# Tuning a two-helix minibinder against TraJ

The starting design is a 76-residue minibinder that lays two helices along a leucine-rich helical surface of its target, the conjugal transfer protein TraJ from Halomonadaceae. Every structure and binding effect described here is computed, not measured.

Target sequence: MMGSQTRIRKQCIKVWVDKREKEEIEDNAKGCNHSASSFLRNLGMGYTPKSMIDHKAVGDLMQLNGDLGRLGGLLKMLLSNQEDFVGHEDKMVEVSSLLNGLNDLRNEIREKVGAI

Starting design: SPNETEAERKKRIRKWIGIFKFSIKTLKKNKARLEKLVKLFAKDKKTAAELKADVKTVENDIGIFKKLLKEEKAEL

Predicted structure:
């Protein structure tokens, strides 16, 4: 990871694929936040079927993070319009509470996945 | 790891189970809060519609993690 000018991996394995295979491999790798190279390397190094579940889980967690980010954006927009909350302080508390809950969830997931 | 021991495999599986359980529990809590916001914003039809769409998205995410949890438990 240190030094972008230093290649740690110096060997290459070529895999010839057709168009459909390339699209599927790239889609699967993207769903797991991996380059195609990283995805194929991990699979080739002996992932079991349970390891494929781990790859799927990472992709689904990334989808969740995106979904929560979009919801968080809506909530931040609502909070920025303070006149909508005059006389409705409980409404503002509920928006803020949910935004905090979403941020906590995203942070905790990041920590738990990073620890695997 | 291709040379993962049985104990290491089970530890990894239990970590994933924990992540899925936590995600489901927290998403259900946040879904309930989001449903309350739909009601609180009922007179703002555009906002309520956006919040309702997000309830549906959260429901889908819960379903995905329930399926993952079931699959991971089966591997113990």
């Amino acid at each position: 990871m240190m030094g972008s000018q230093t290649r740690i991996r110096k060997q290459c394995i070529k895999v010839w694929v057709d168009k459909r295979e390339k699209e599927e491999i790239e889609d699967n790798a993207k769903g797991c936040n991996h380059s195609a190279s990283s995805f194929l390397r991990n699979l080739g190094m002996g992932y079991t079927p349970k390891s494929m579940i781990d790859h799927k889980a990472v992709g689904d967690l990334m989808q969740l993070n995106g979904d929560l980010g979009r919801l968080g954006g809506l909530l931040k927009m609502l909070l920025s319009n303070q006149e909508d909350f005059v006389g409705h302080e409980d409404k503002m508390v509920e928006v803020s509470s949910l935004l905090n809950g979403l941020n906590d969830l995203r942070n905790e997931i990041r920590e738990k996945v990073g620890a695997i | 790891s291709p040379n993962e021991t049985e104990a290491e495999r089970k530890k990894r599986i239990r970590k994933w189970i924990g992540i899925f359980k936590f995600s489901i529990k927290t998403l259900k809590k946040n879904k309930a809060r989001l449903e309350k916001l739909v009601k609180l914003f009922a007179k703002d039809k555009k906002t309520a519609a956006e919040l309702k769409a997000d309830v549906k998205t959260v429901e889908n995410d819960i379903g995905i993690f329930k399926k993952l949890l079931k699959e991971e438990k089966a591997e113990l």

On binder helix 1, W16 and I19 sit against target L61 and I116, while N30, L34 and L37 gather around target L98. Helix 2 runs back past target L74, L71, L64 and D60.

Each variant is compared with the parent sequence, meaning the best design so far. Residues belong to the binder unless marked as the target's.

## 1. R12N + F65V

R12 forms a salt bridge with target D54, and F65 rests against target D60, L61 and L64. The variant ranks far worse, and no reliable bound structure emerges. Losing either the charge pair or the aromatic ring could be responsible.

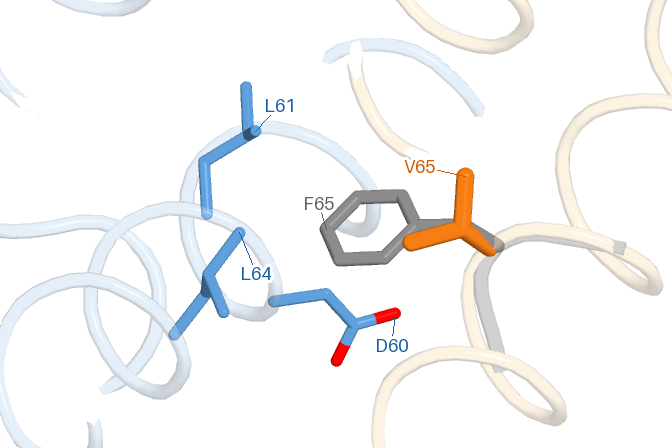
F65V laid onto the earlier pose, with the old side chain gray, the new one orange, and target D60, L61 and L64 blue. In every panel, a dashed line is a polar contact in that particular model; the text counts only contacts that most of the models share.

## 2. R12K

The arginine that pairs with target D54 becomes lysine. Predicted affinity is essentially unchanged, and the parent sequence stays. The binder adopts a different pose, with K12 bridging to target D84, so the tie does not show that lysine can do the same job.

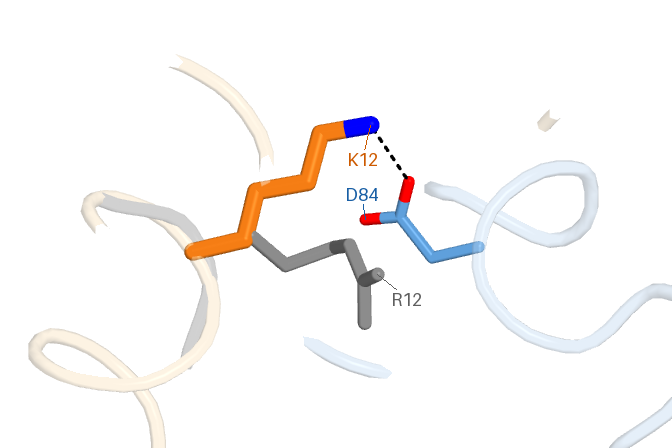
R12K beside target D84, with the old binder laid onto the new pose.

## 3. E50L

E50, on helix 2, lies against target L74. With leucine here, predicted affinity falls steeply. The binder can no longer be placed with confidence. Despite its hydrophobic neighbour, this position may need a polar or acidic side chain.

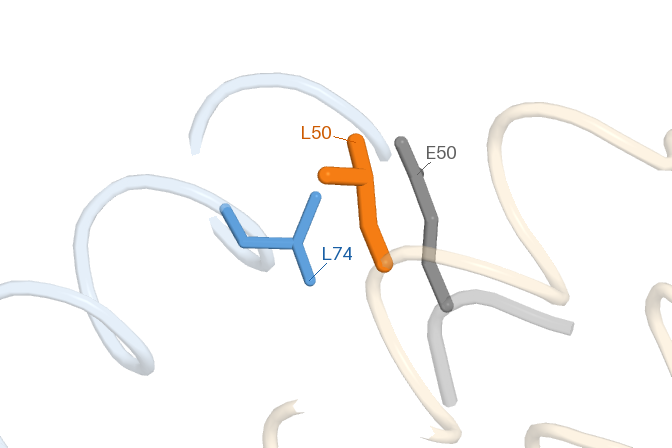
E50L beside target L74.

## 4. L34V

L34 reaches from helix 1 to target L71 and L98. The valine variant is predicted to bind more weakly. Although the L40 backbone gains a hydrogen bond to target K91, V34 only grazes the two leucines and is probably too short to fill the space between them.

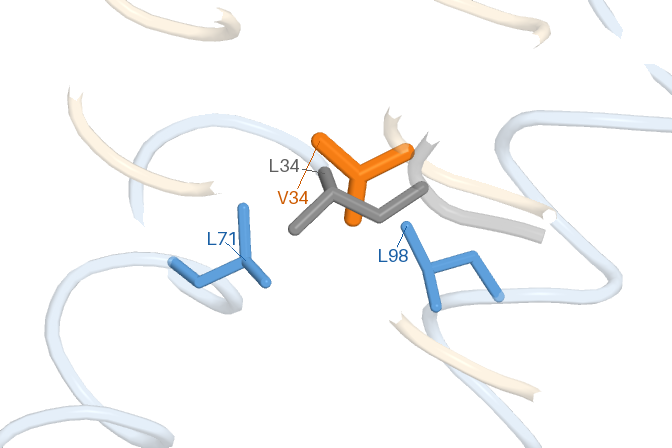
L34V with target L71 and L98.

## 5. R33F + E75Y

Two charged residues become aromatic: R33, which leans on target L98, and E75, which brushes target I53 from the end of helix 2. The pair scores far below the parent sequence. With no dependable pose, contacts cannot explain the loss or assign it to either edit.

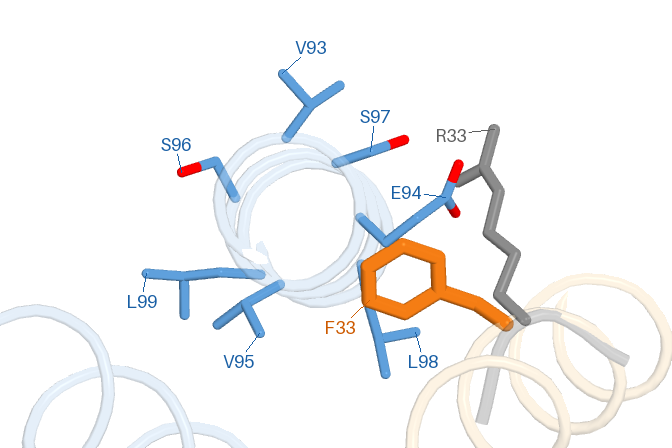
R33F laid onto the earlier pose, beside target V93 through L99.

## 6. N30H

N30 sits on helix 1 against target L98 and L102. Histidine is predicted to diminish binding sharply, and leaves the binder's placement uncertain. Its rigid ring may match this site less well than the small amide does.

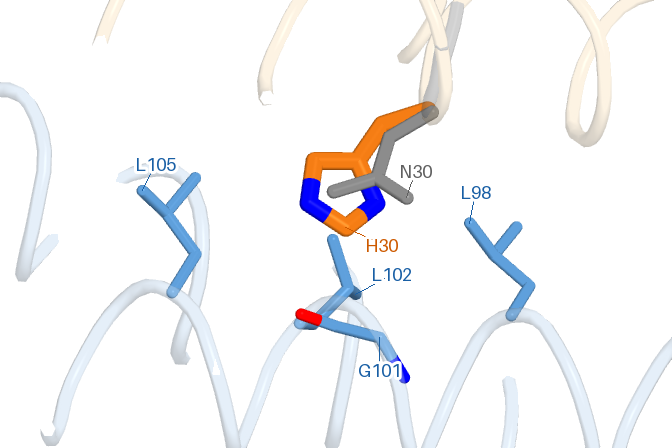
N30H laid onto the earlier pose, with target L98, G101, L102 and L105.

## 7. N30K + K36R

Lysine replaces N30 beside target L98 and L102, while arginine replaces K36, the salt-bridge partner of target E94. This variant ranks much worse and has no trustworthy pose. Burying a charge among leucines is a plausible cost, but K36R may contribute too.

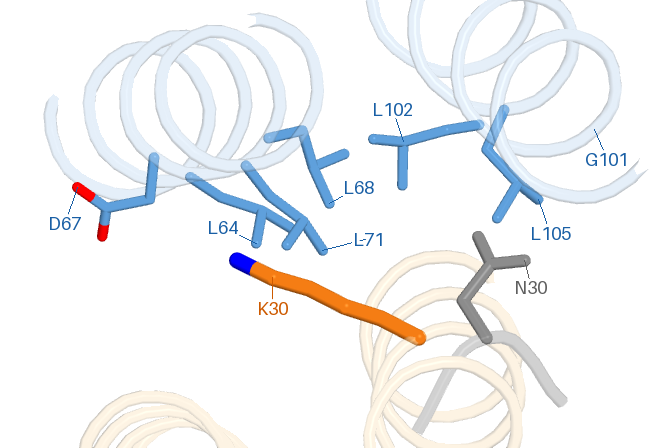
N30K with nearby target residues, including L64, D67, L71 and L102.

## 8. L68N

L68, late in helix 2, presses against target K56 and D60. Asparagine is predicted to boost binding, and L68N enters the parent sequence. N68 hydrogen-bonds to target D60, and the L40 backbone bonds to target K91. An amide probably suits this charged patch better than a hydrocarbon does. The L40 bond also appears with L34V, so it is no guarantee of improvement.

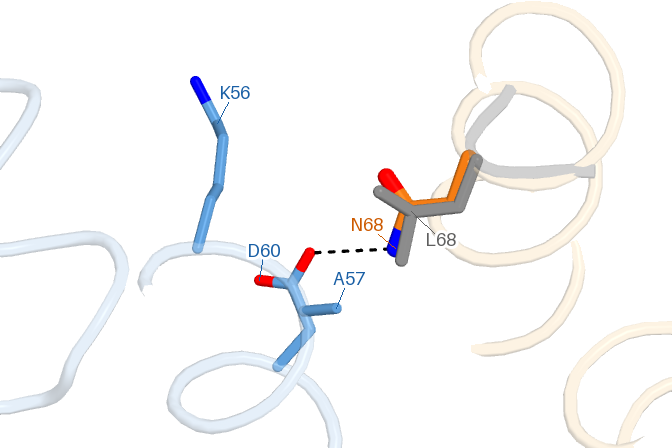
L68N with target K56, A57 and D60.

## 9. L34Y + L51K

L34 contacts target L71 and L98, and L51, on helix 2, meets target L74. Predicted affinity falls a long way, with no convincing complex. Both edits bring polar groups to a leucine surface, and tyrosine may also crowd it, but their effects cannot be separated.

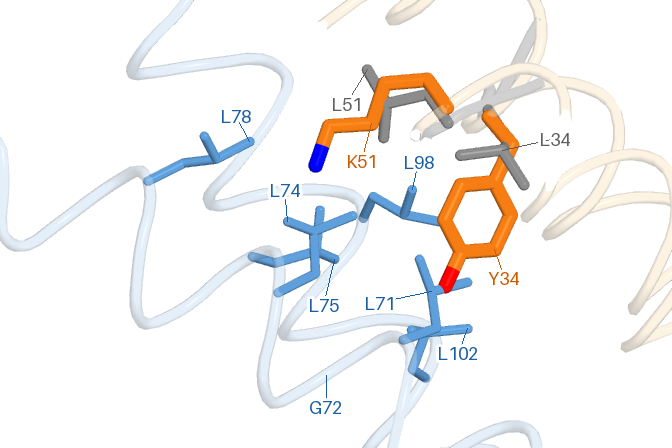
L34Y + L51K laid onto the earlier pose, near target L71, L74, L75 and L98.

## 10. L34M + K36Q

These edits replace the leucine against target L71 and L98 and the lysine paired with target E94. The variant is predicted to bind far more weakly. M34 still meets both leucines and P2 picks up target P49, but Q36 holds no stable contact. The lost salt bridge is a reasonable suspect, though flexible methionine could also fit less well.

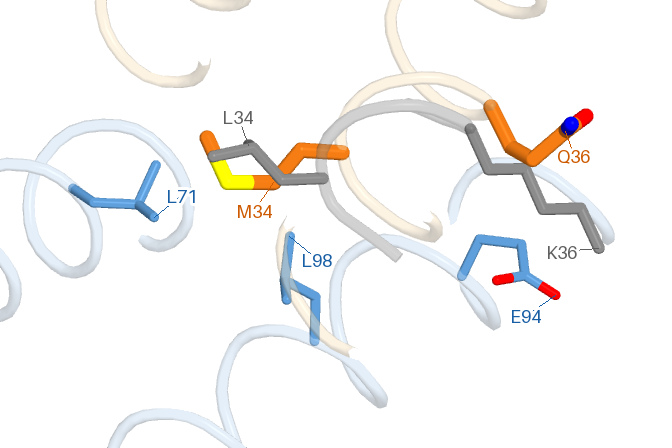
L34M + K36Q with target L71, E94 and L98.

## 11. R12A + D61E

R12 pairs with target D54, while D61, on helix 2, touches target L64 and lies close to the like charge of target D67. The variant scores below the parent sequence. A12 makes no lasting contact, and E61 keeps both of aspartate's neighbours. Together, the edits seem to remove an attraction without relieving a repulsion.

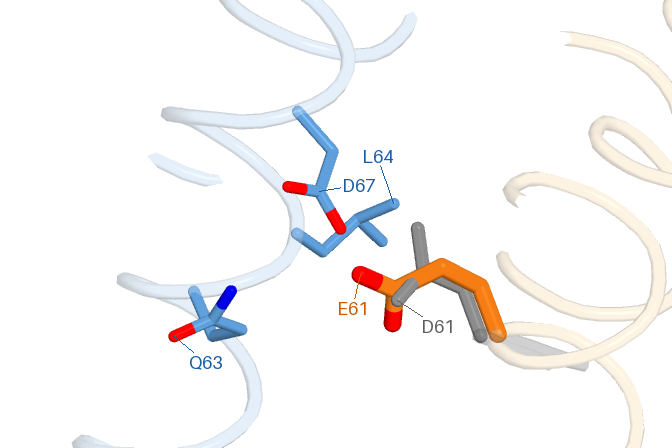
D61E with target Q63, L64 and D67.

## 12. W16F

W16 hydrogen-bonds to target D54 and nestles against target A57, V58, L61 and I116. Phenylalanine ranks about level and is not carried forward. F16 retains packing with target D54, A57 and I116 but lacks the hydrogen bond, and F22 loses touch with target K112. A smaller aromatic ring apparently suffices.

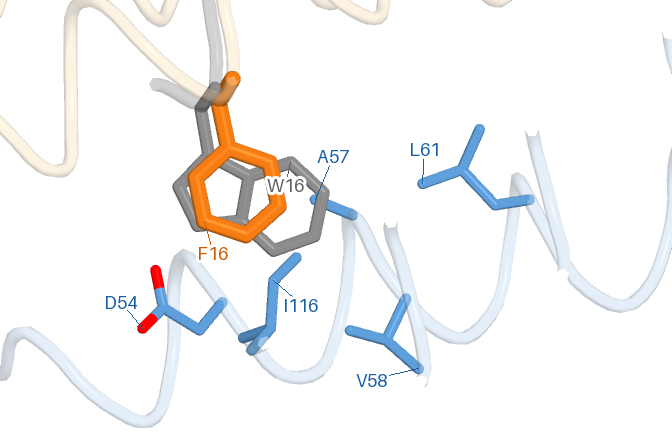
W16F with target D54, A57, V58, L61 and I116.

## 13. N30Y

Tyrosine takes the place of the asparagine against target L98 and L102. Predicted affinity falls. Y30 keeps those neighbours, adds target G101 and L105, and hydrogen-bonds to the backbone of target G101 and L102. R33 also gains polar contacts with target E94 and S97. However, L27 loses target L105 and L37 loses target L98, suggesting that the ring fits at the expense of more valuable leucine packing.

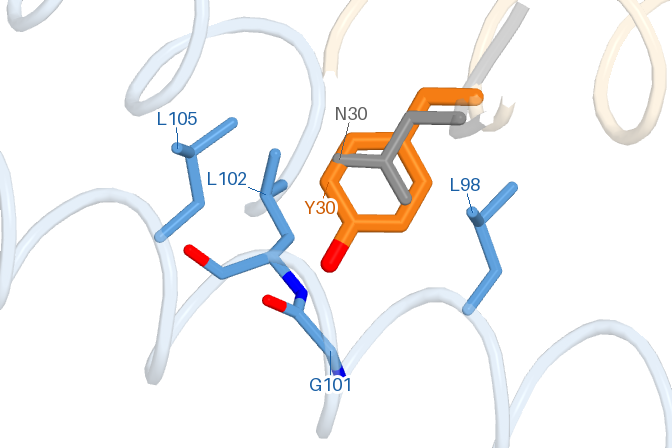
N30Y with target L98, G101, L102 and L105.

## 14. E50D

This edit shortens the acid lying against target L74 by one carbon. Predicted affinity holds steady, and the parent sequence keeps E50. D50 hardly reaches the leucine. Taken with E50L, this suggests that charge or polarity matters more here than packing.

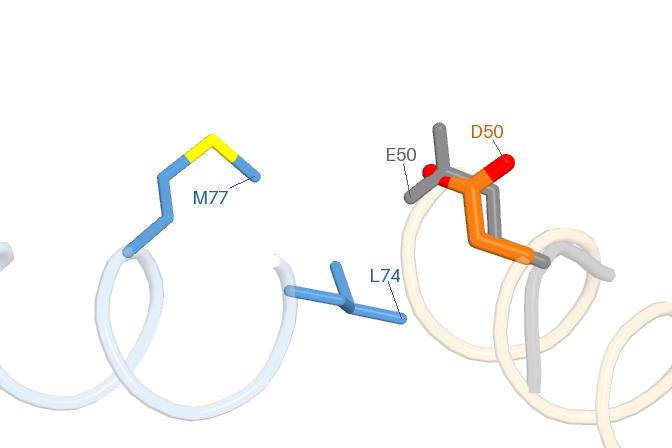
E50D with target L74 and M77.

## 15. S23T + D61Y

S23, on helix 1, skims target L61 and I109, while D61 rests on target L64 near the acidic target D67. The variant is predicted to bind more tightly, so both edits join the parent sequence.

Y61 lies against target Q63, L64 and D67, hydrogen-bonding to the target's Q63 backbone and to its D67. T23 only brushes target L61 and L64. Elsewhere, N30 gains target G101, and L40 loses its hydrogen bond to target K91. Trading charge repulsion for packing and hydrogen bonds is a plausible explanation, but neither edit is tested alone.

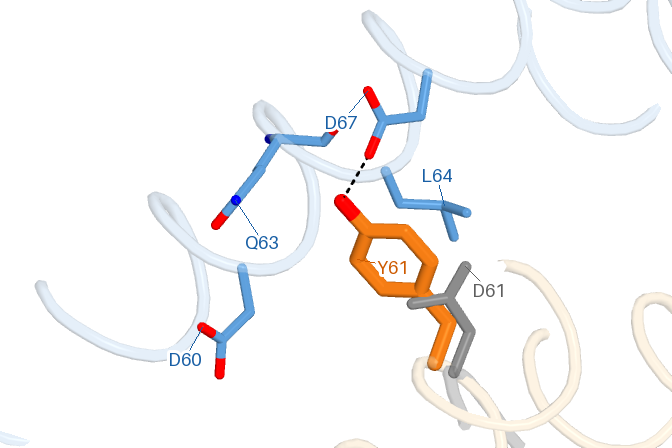
D61Y with target D60, Q63, L64 and D67.

## 16. D54E

The binder's own D54, on helix 2, touches target L71. Glutamate scores about the same and is not kept. E54 maintains that contact, while N30 loses target G101 and L51 loses target L74. Either acid appears acceptable.

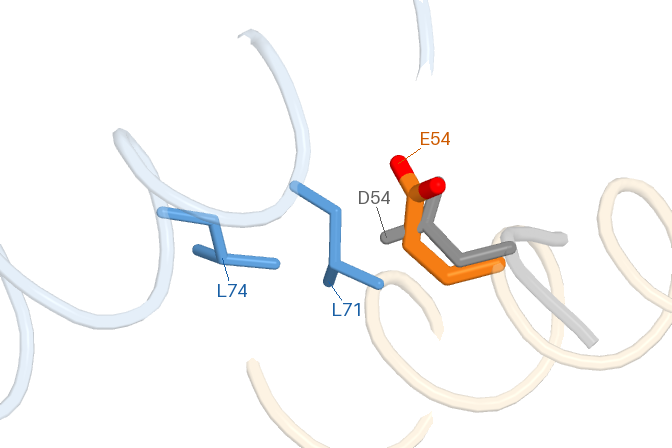
D54E with target L71 and L74.

## The resulting design

The best design is variant 15, which carries S23T + D61Y + L68N. It ranks far better than the start, and its interface is predicted with confidence. In this complex, N68 hydrogen-bonds to both target K56 and D60, and R12 rests on target K50 instead of pairing with target D54.

Final sequence: SPNETEAERKKRIRKWIGIFKFTIKTLKKNKARLEKLVKLFAKDKKTAAELKADVKTVENYIGIFKKNLKEEKAEL

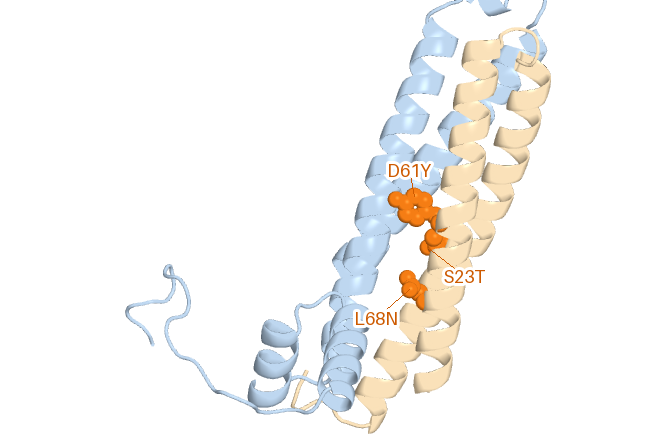
The whole final complex, with the target pale blue, the binder pale orange, and side chains that differ from the start as orange spheres.

## What TraJ wants from a binder

The predictions favor a hydrophobic core with polar partners for the charged residues around it. Helix 1 supplies much of the core through W16, I19, F22, L27, L34, L37 and F41, joined by L51 and F65 on helix 2. Of these, only positions 16 and 34 are probed singly: 16 accepts tryptophan or phenylalanine, and 34 prefers leucine to valine.

Around the core, the favored choices are asparagine at 30, an acid at 50, and a hydrogen-bonding amide at 68 facing target K56 and D60. Paired edits also support lysine at 36 opposite target E94, and tyrosine at 61 together with threonine at 23.

The predictions argue against histidine or tyrosine at 30 and leucine at 50. Less directly, they discourage putting lysine among the target's leucines or leaving an acid at 61 beside target D67. Extra contacts appear to be a poor bargain when they displace the packing on target L98 and L105.